The target was a DUF2591 domain-containing protein from Paraburkholderia, or possibly one domain of it. The site combined the start of its chain, a strand with the loop leading into it, and the end of its final helix.

The target's sequence: MNVVELTGADLDYWVARAEGYDAEVIAMHGWRYCRIDVPYHGYQVYEPTQNEMLAARIMQKHFYTVGPAPLEDQNEHGGALRVWMAEAQMNPGFHGLCKADSPWVAICRLRVAEAFWGR

The starting binder, a nanobody: QVQLVESGGGLVQPGGSLRLSCAASGFTFSKYAMNWYRQVPGQGLEWVTSIFSEDLLLYADSVKGRFTVSRDNPKSTVSLQMNSLKPEDTGVYYCMAINFDNRDDYHWGQGTQVTVSS

Residues are numbered sequentially along each chain, not by an antibody scheme. Every structure and outcome here was computed, with a predicted interface rather than an experiment deciding each verdict.

At the start, the binder's CDR2 ran along the target's H95 to K99 strand, backbone to backbone. All three CDRs touched the target's W117, and CDR3 also reached the target's M1 and N2. Each mutant was made from, and compared with, the best design so far, the incumbent.

The first mutant combined F52I and L57A in CDR2. F52 had rested on the target's V3 and W117, while L57 lay against the target's L97 and shared a backbone hydrogen bond with it. The modelled interaction got weaker, and the binder could not be placed reliably. Both changes removed nonpolar surface, but either could have been responsible.

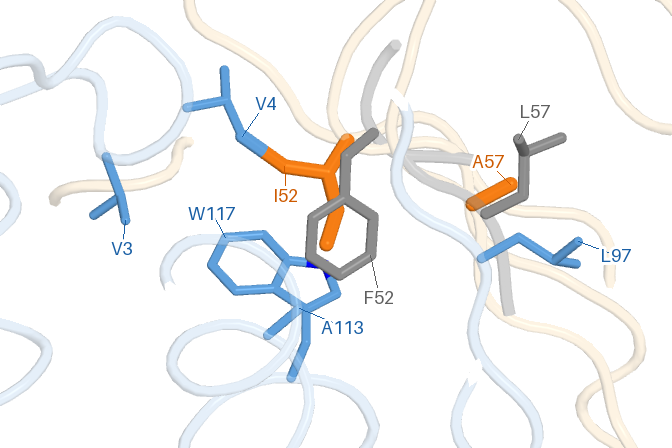
F52I and L57A near the target's V3, L97 and W117, with old side chains gray, new ones orange and target residues blue. Here and below, any dashes link polar atoms that lie close in one sampled model; some don't hold up in repeat predictions, and the text doesn't count them.

Next came N35L in CDR1 and D101T in CDR3. N35 had grazed the target's W117, and D101 had hydrogen-bonded to the backbone of the target's M1. The pair was predicted to be neutral and was not kept. L35 made no consistent contact and T101 only brushed M1 and N2, while the binder's D55 gained a salt bridge to the target's K99. The bond to M1 seemed dispensable.

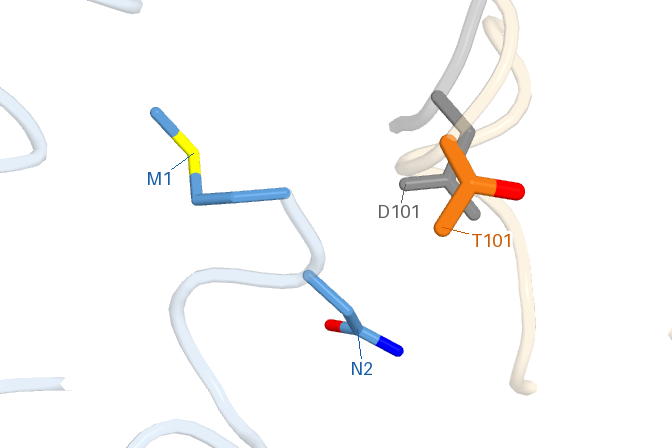
D101T beside the target's M1 and N2.

Another mutant paired L58E with D101Q. L58, in CDR2, had sat against the target's F94 and W117, and D101 had its bond to M1. This was predicted to be severely damaging, with no dependable pose. A carboxylate is costly to bury between aromatic rings, which made L58E the likelier cause, though it was not tested alone.

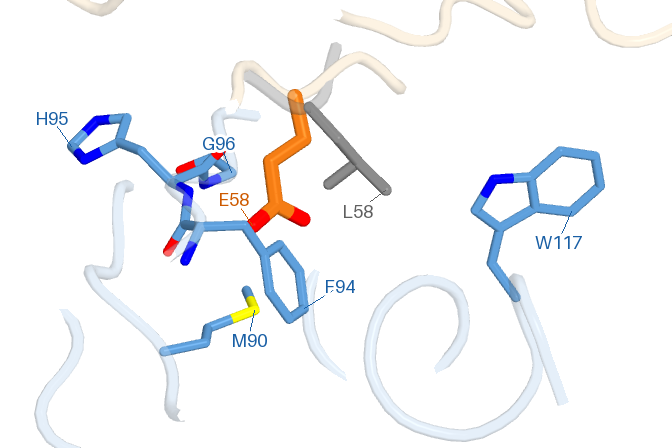
L58E, laid onto the earlier pose, near the target's F94 and W117.

S50D and R103Y altered two neighbors of the target's W117. S50, in CDR2, had hydrogen-bonded to it, and R103, in CDR3, had leaned on it while bonding to the backbone of the target's F116. The modelled interaction weakened, and the pose became uncertain. A new charge beside the ring or the loss of the arginine could each have explained it.

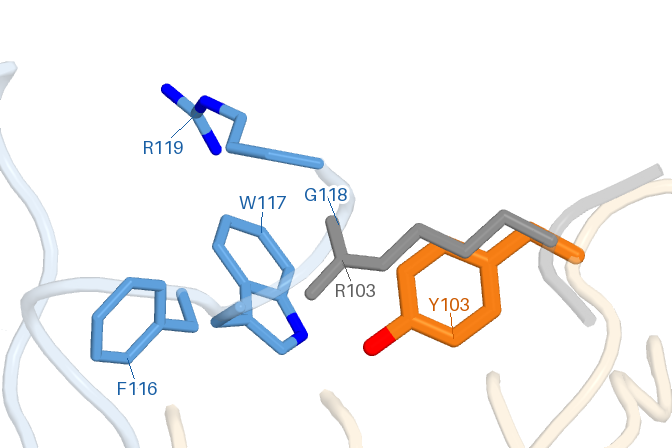
R103Y near the target's F116, W117 and R119.

Then came D55M with I98Y. In CDR2, D55 had contacted the target's K99 and paired with its backbone, and in CDR3, I98 had touched the target's W117. Predicted binding fell sharply, and no trustworthy pose emerged. Methionine gave up a charge suited to the lysine and tyrosine may have crowded the tryptophan, but the two effects could not be separated.

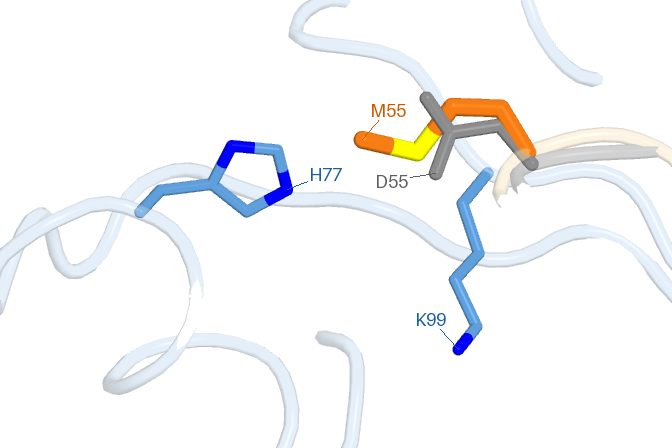
D55M near the target's H77 and K99.

The single change I98P replaced that same isoleucine against the target's W117. It was predicted to be strongly deleterious, leaving the binder without a reliable placement. Proline lacks a backbone NH and restricts the chain, so it may have distorted the base of CDR3 as well as altering the contact.

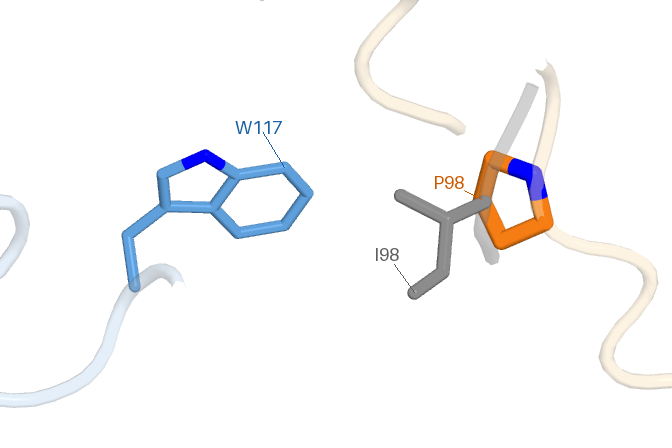
I98P, laid onto the earlier pose, beside the target's W117.

R103I changed only the arginine that lay on the target's W117 and bonded to the F116 backbone. The modelled interaction got much weaker, again without a settled pose. Like tyrosine earlier, isoleucine could not reproduce arginine's long reach and charged, hydrogen-bonding tip, which the target's tail probably favored.

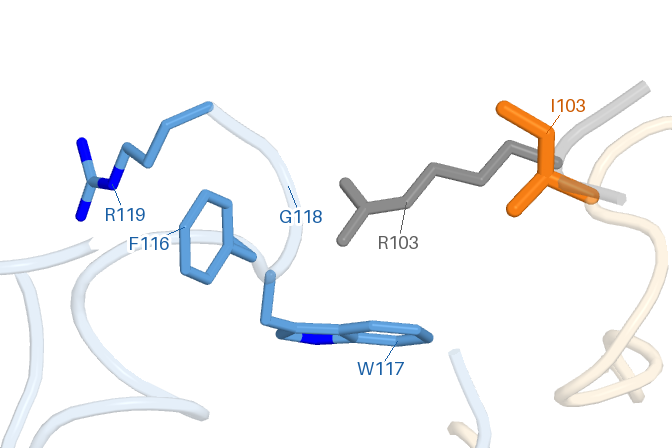
R103I near the target's F116, W117 and R119.

Also in CDR3, F100L replaced a ring that had rested on the target's N2. The change was predicted to be beneficial, and this mutant became the incumbent. L100 still touched N2, while the binder's D101 lost its bond to the target's M1 and its L56 lost contact with the target's V4. The contacts did not explain the gain, though a smaller side chain may have fitted more easily.

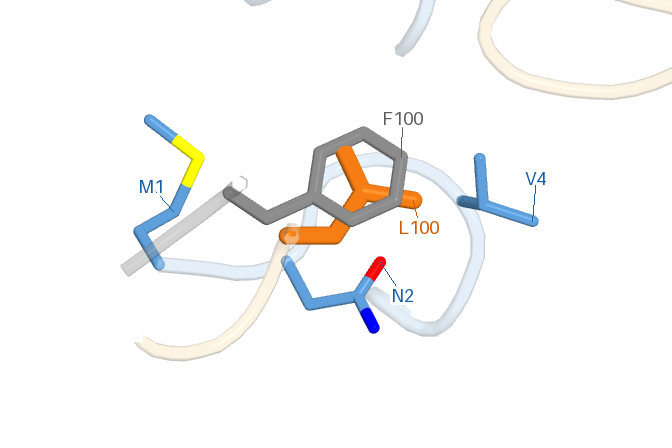
F100L near the target's M1, N2 and V4.

F52Y added a hydroxyl to the ring lying on the target's V3 and W117. The prediction was heavily damaging, and no pose could be trusted. The spot was probably too tight or too nonpolar for the extra oxygen.

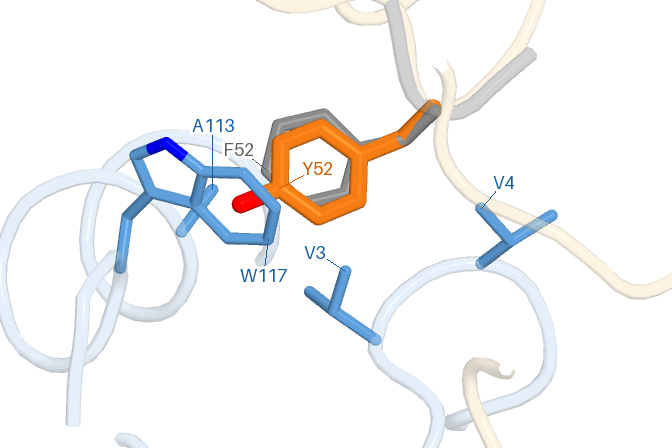
F52Y, laid onto the earlier pose, among the target's V3, V4, A113 and W117.

The next mutant joined K31R in CDR1 to D55T. In the incumbent, K31 formed a salt bridge with the target's E5, and D55 had one with the target's K99, alongside its backbone bond. The modelled interaction became far weaker, with no clear placement. Arginine preserved a charge whereas threonine removed one, so suspicion fell on D55T, although neither change was isolated.

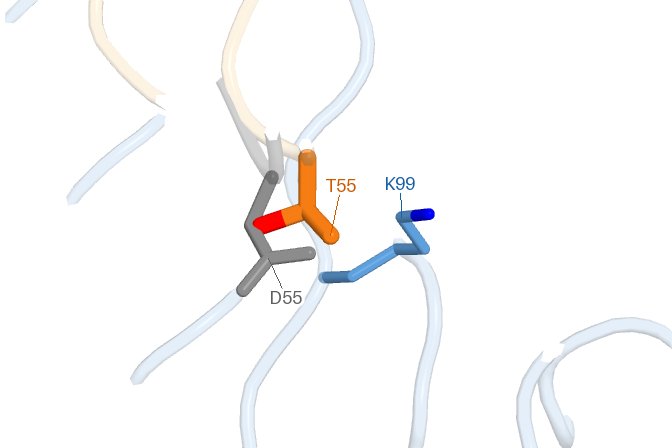
D55T, laid onto the earlier pose, beside the target's K99.

L57I swapped the leucine paired with the target's L97 for its isomer. It was predicted to be tolerated, with no real gain, so the incumbent stayed. I57 retained both the backbone bond and the contact with L97, suggesting that either aliphatic shape suited this stretch of strand.

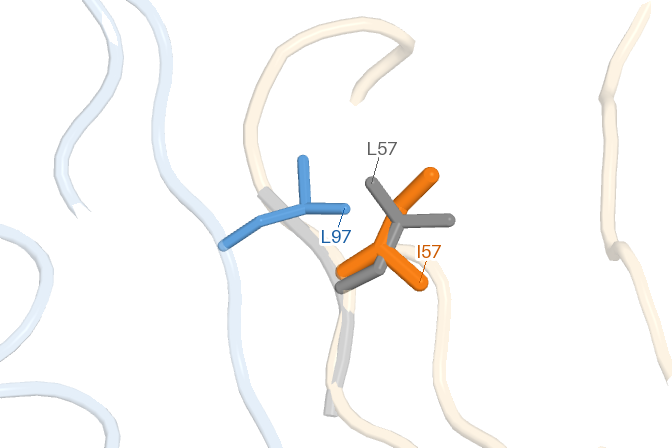
I57 and L57, the two sides of L57I, against the target's L97.

E54K and Y59W were made together in CDR2. E54 had only skimmed the target's K99, and Y59 had shared a backbone bond with the target's H95. The modelled interaction got stronger, and both changes joined F100L in the incumbent. K54 formed a salt bridge with the target's E76 and a backbone hydrogen bond to K99. W59 kept the bond to H95 and spread across the target's H95, G96 and L97. A broad indole is well suited to covering a strand at a glycine, but either change could have supplied the gain.

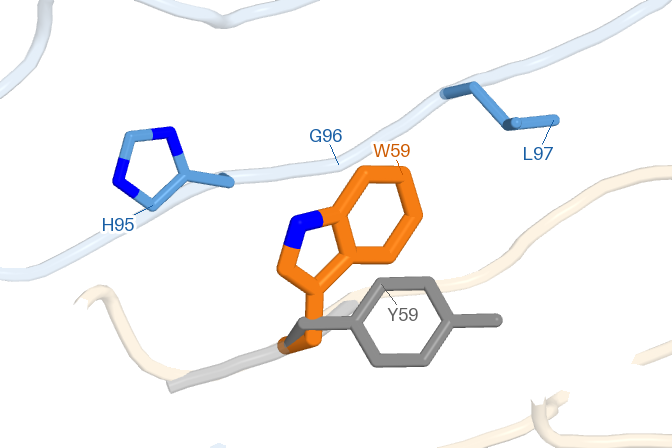
Y59W along the target's H95, G96 and L97.

L56A shortened a CDR2 side chain nestled among the target's V3, C98 and A113. This was predicted to be highly deleterious. A56 made only glancing contact with the target's V4, L97 and C98, and the binder's D55 lost its salt bridge and came close to the target's like-charged D73. Leucine had probably anchored the loop by filling a nonpolar hollow.

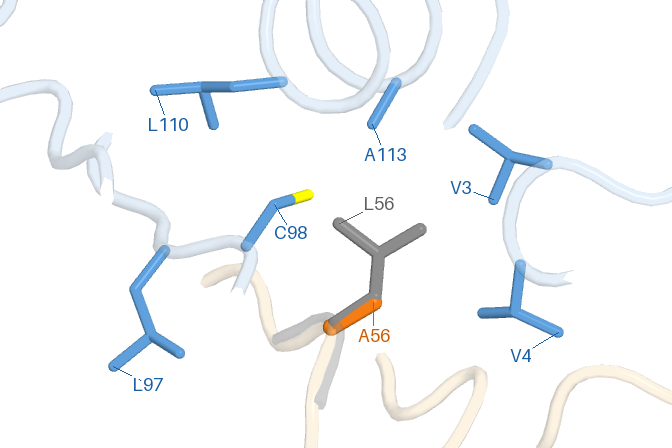
L56A among the target's V3, V4, C98, L110 and A113.

S53R put a long, positive side chain where a small CDR2 serine had touched the target's V4. The modelled interaction weakened greatly, and the pose was no longer reliable. There was probably little room beside the valine for a bulky, charged group.

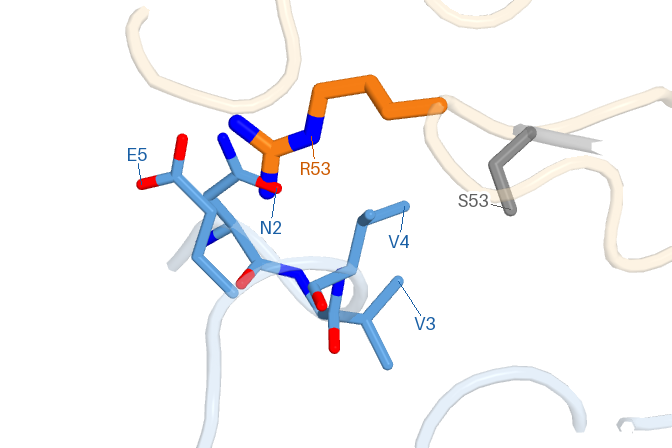
S53R, laid onto the earlier pose, near the target's V3, V4 and E5.

L57K and L58R replaced adjacent leucines. L57 had paired with the target's L97, and L58 was now touching the target's F94 and A113. Together they were predicted to be very damaging. The binder shifted to a different pose, in which K57 had no lasting contact and R58 formed a salt bridge with the target's E87. Two charges apparently did not suit the original nonpolar surface, and the new bridge did not compensate.

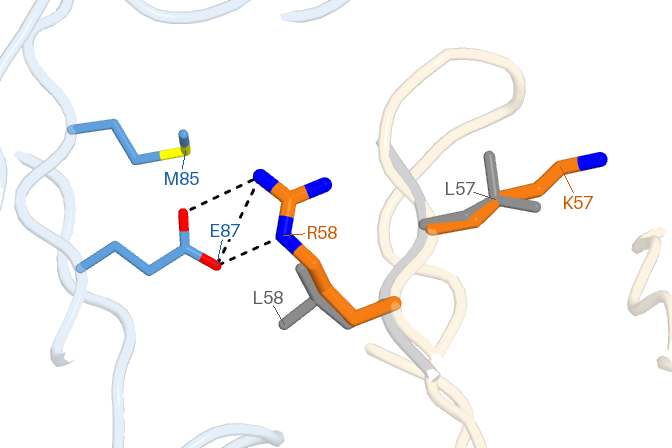
L57K and L58R with the target's M85 and E87, the old binder laid onto the new pose.

F52L exchanged the ring then touching the target's V3, V4 and W117 for an aliphatic side chain. It was predicted to be advantageous and was carried forward. L52 kept V4 and W117, the binder's L100 gained contact with V4, and its K54 lost the bridge to the target's E76. A more compact residue may have let the loops settle around V4. Isoleucine had fared differently, but it branches closer to the backbone and had come with L57A.

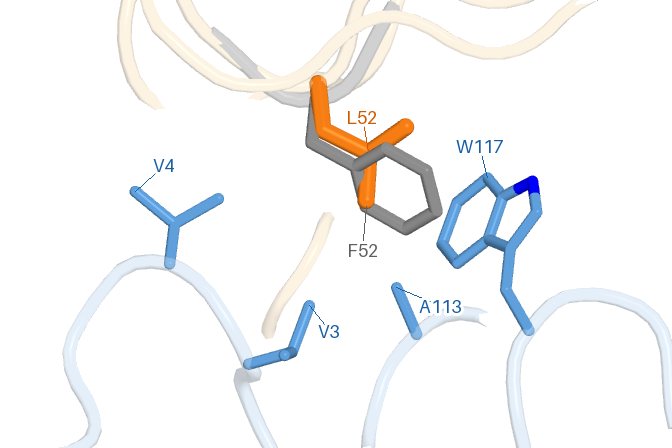
F52L among the target's V3, V4, A113 and W117.

D101S replaced an aspartate that now hydrogen-bonded to the target's N2 and sat near the target's similarly charged E5. The modelled interaction was essentially unchanged, and the incumbent stood. S101 merely brushed N2, so losing a bond may have been offset by relieving a repulsion.

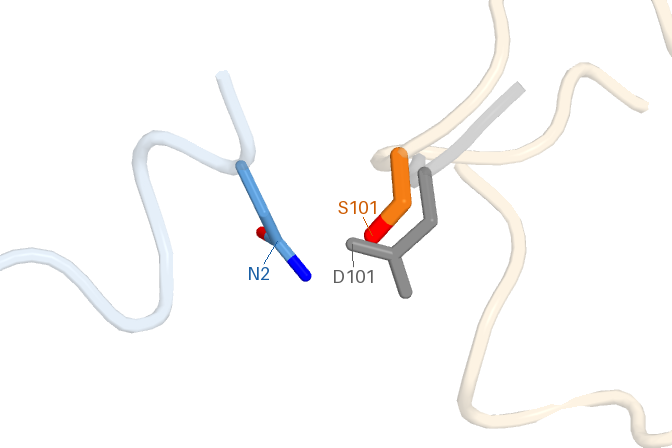
D101S beside the target's N2.

L57F placed a ring at the position paired with the target's L97. The change was predicted to be deleterious. F57 kept the backbone bond and touched both L97 and the target's K99, but the binder's L56 lost contact with the target's V3. The added bulk may have nudged that neighbor out of place.

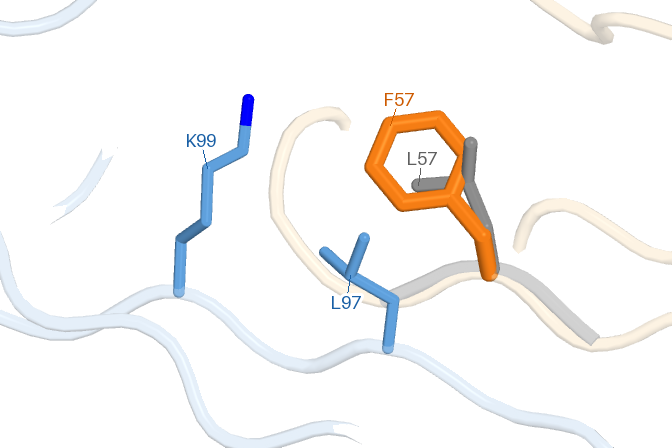
L57F near the target's L97 and K99.

S53E brought a negative charge to the serine position against the target's V4. The modelled interaction got substantially weaker. E53 still touched V4, while the binder's L56 again lost the target's V3. With both arginine and glutamate disfavored, the likely problem was size or charge of either sign.

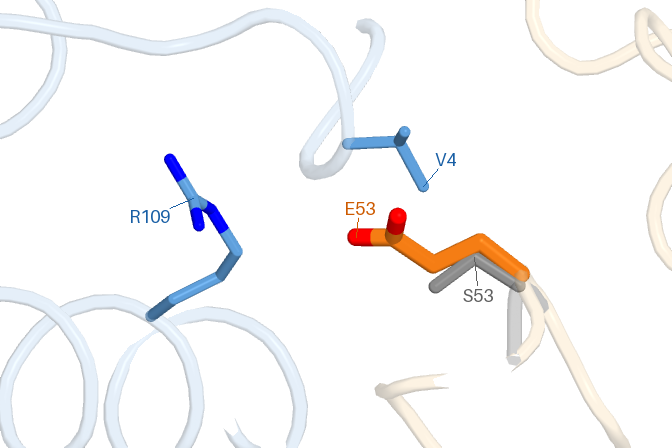
S53E near the target's V4 and R109.

The best design overall was therefore the one carrying F52L, E54K, Y59W and F100L. It had a confidently modelled interface and was predicted to bind far better than the start.

Its sequence: QVQLVESGGGLVQPGGSLRLSCAASGFTFSKYAMNWYRQVPGQGLEWVTSILSKDLLLWADSVKGRFTVSRDNPKSTVSLQMNSLKPEDTGVYYCMAINLDNRDDYHWGQGTQVTVSS

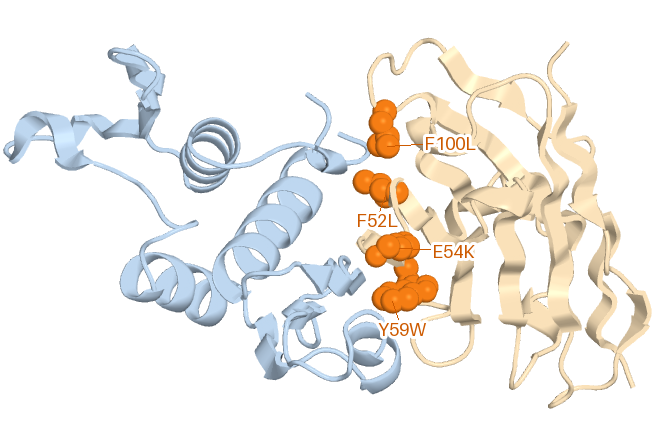
The final complex, with the target pale blue, the binder pale orange and the side chains that differ from the start as orange spheres.

What this target wanted, in the predictions, was a CDR2 paired with its H95 to K99 strand through the backbones of binder positions 55, 57 and 59, with closely fitted nonpolar side chains around it. The predictions favored leucine at binder position 56 to fill the hollow by the target's V3, C98 and A113, leucine over phenylalanine at 52 and 100 near its V4 and W117, and leucine or isoleucine at 57. They also favored keeping the binder's small S53, its I98, and R103 reaching the target's tail. Support for the binder's K54, W59, D55 and L58 came only from paired changes, while position 101 accepted small polar residues.

The predictions argued against large charged residues at binder position 53, tyrosine at 52, alanine at 56, phenylalanine at 57, proline at 98 and isoleucine at 103. Less certainly, they disfavored adding charge at 57 and 58 or removing it at 55.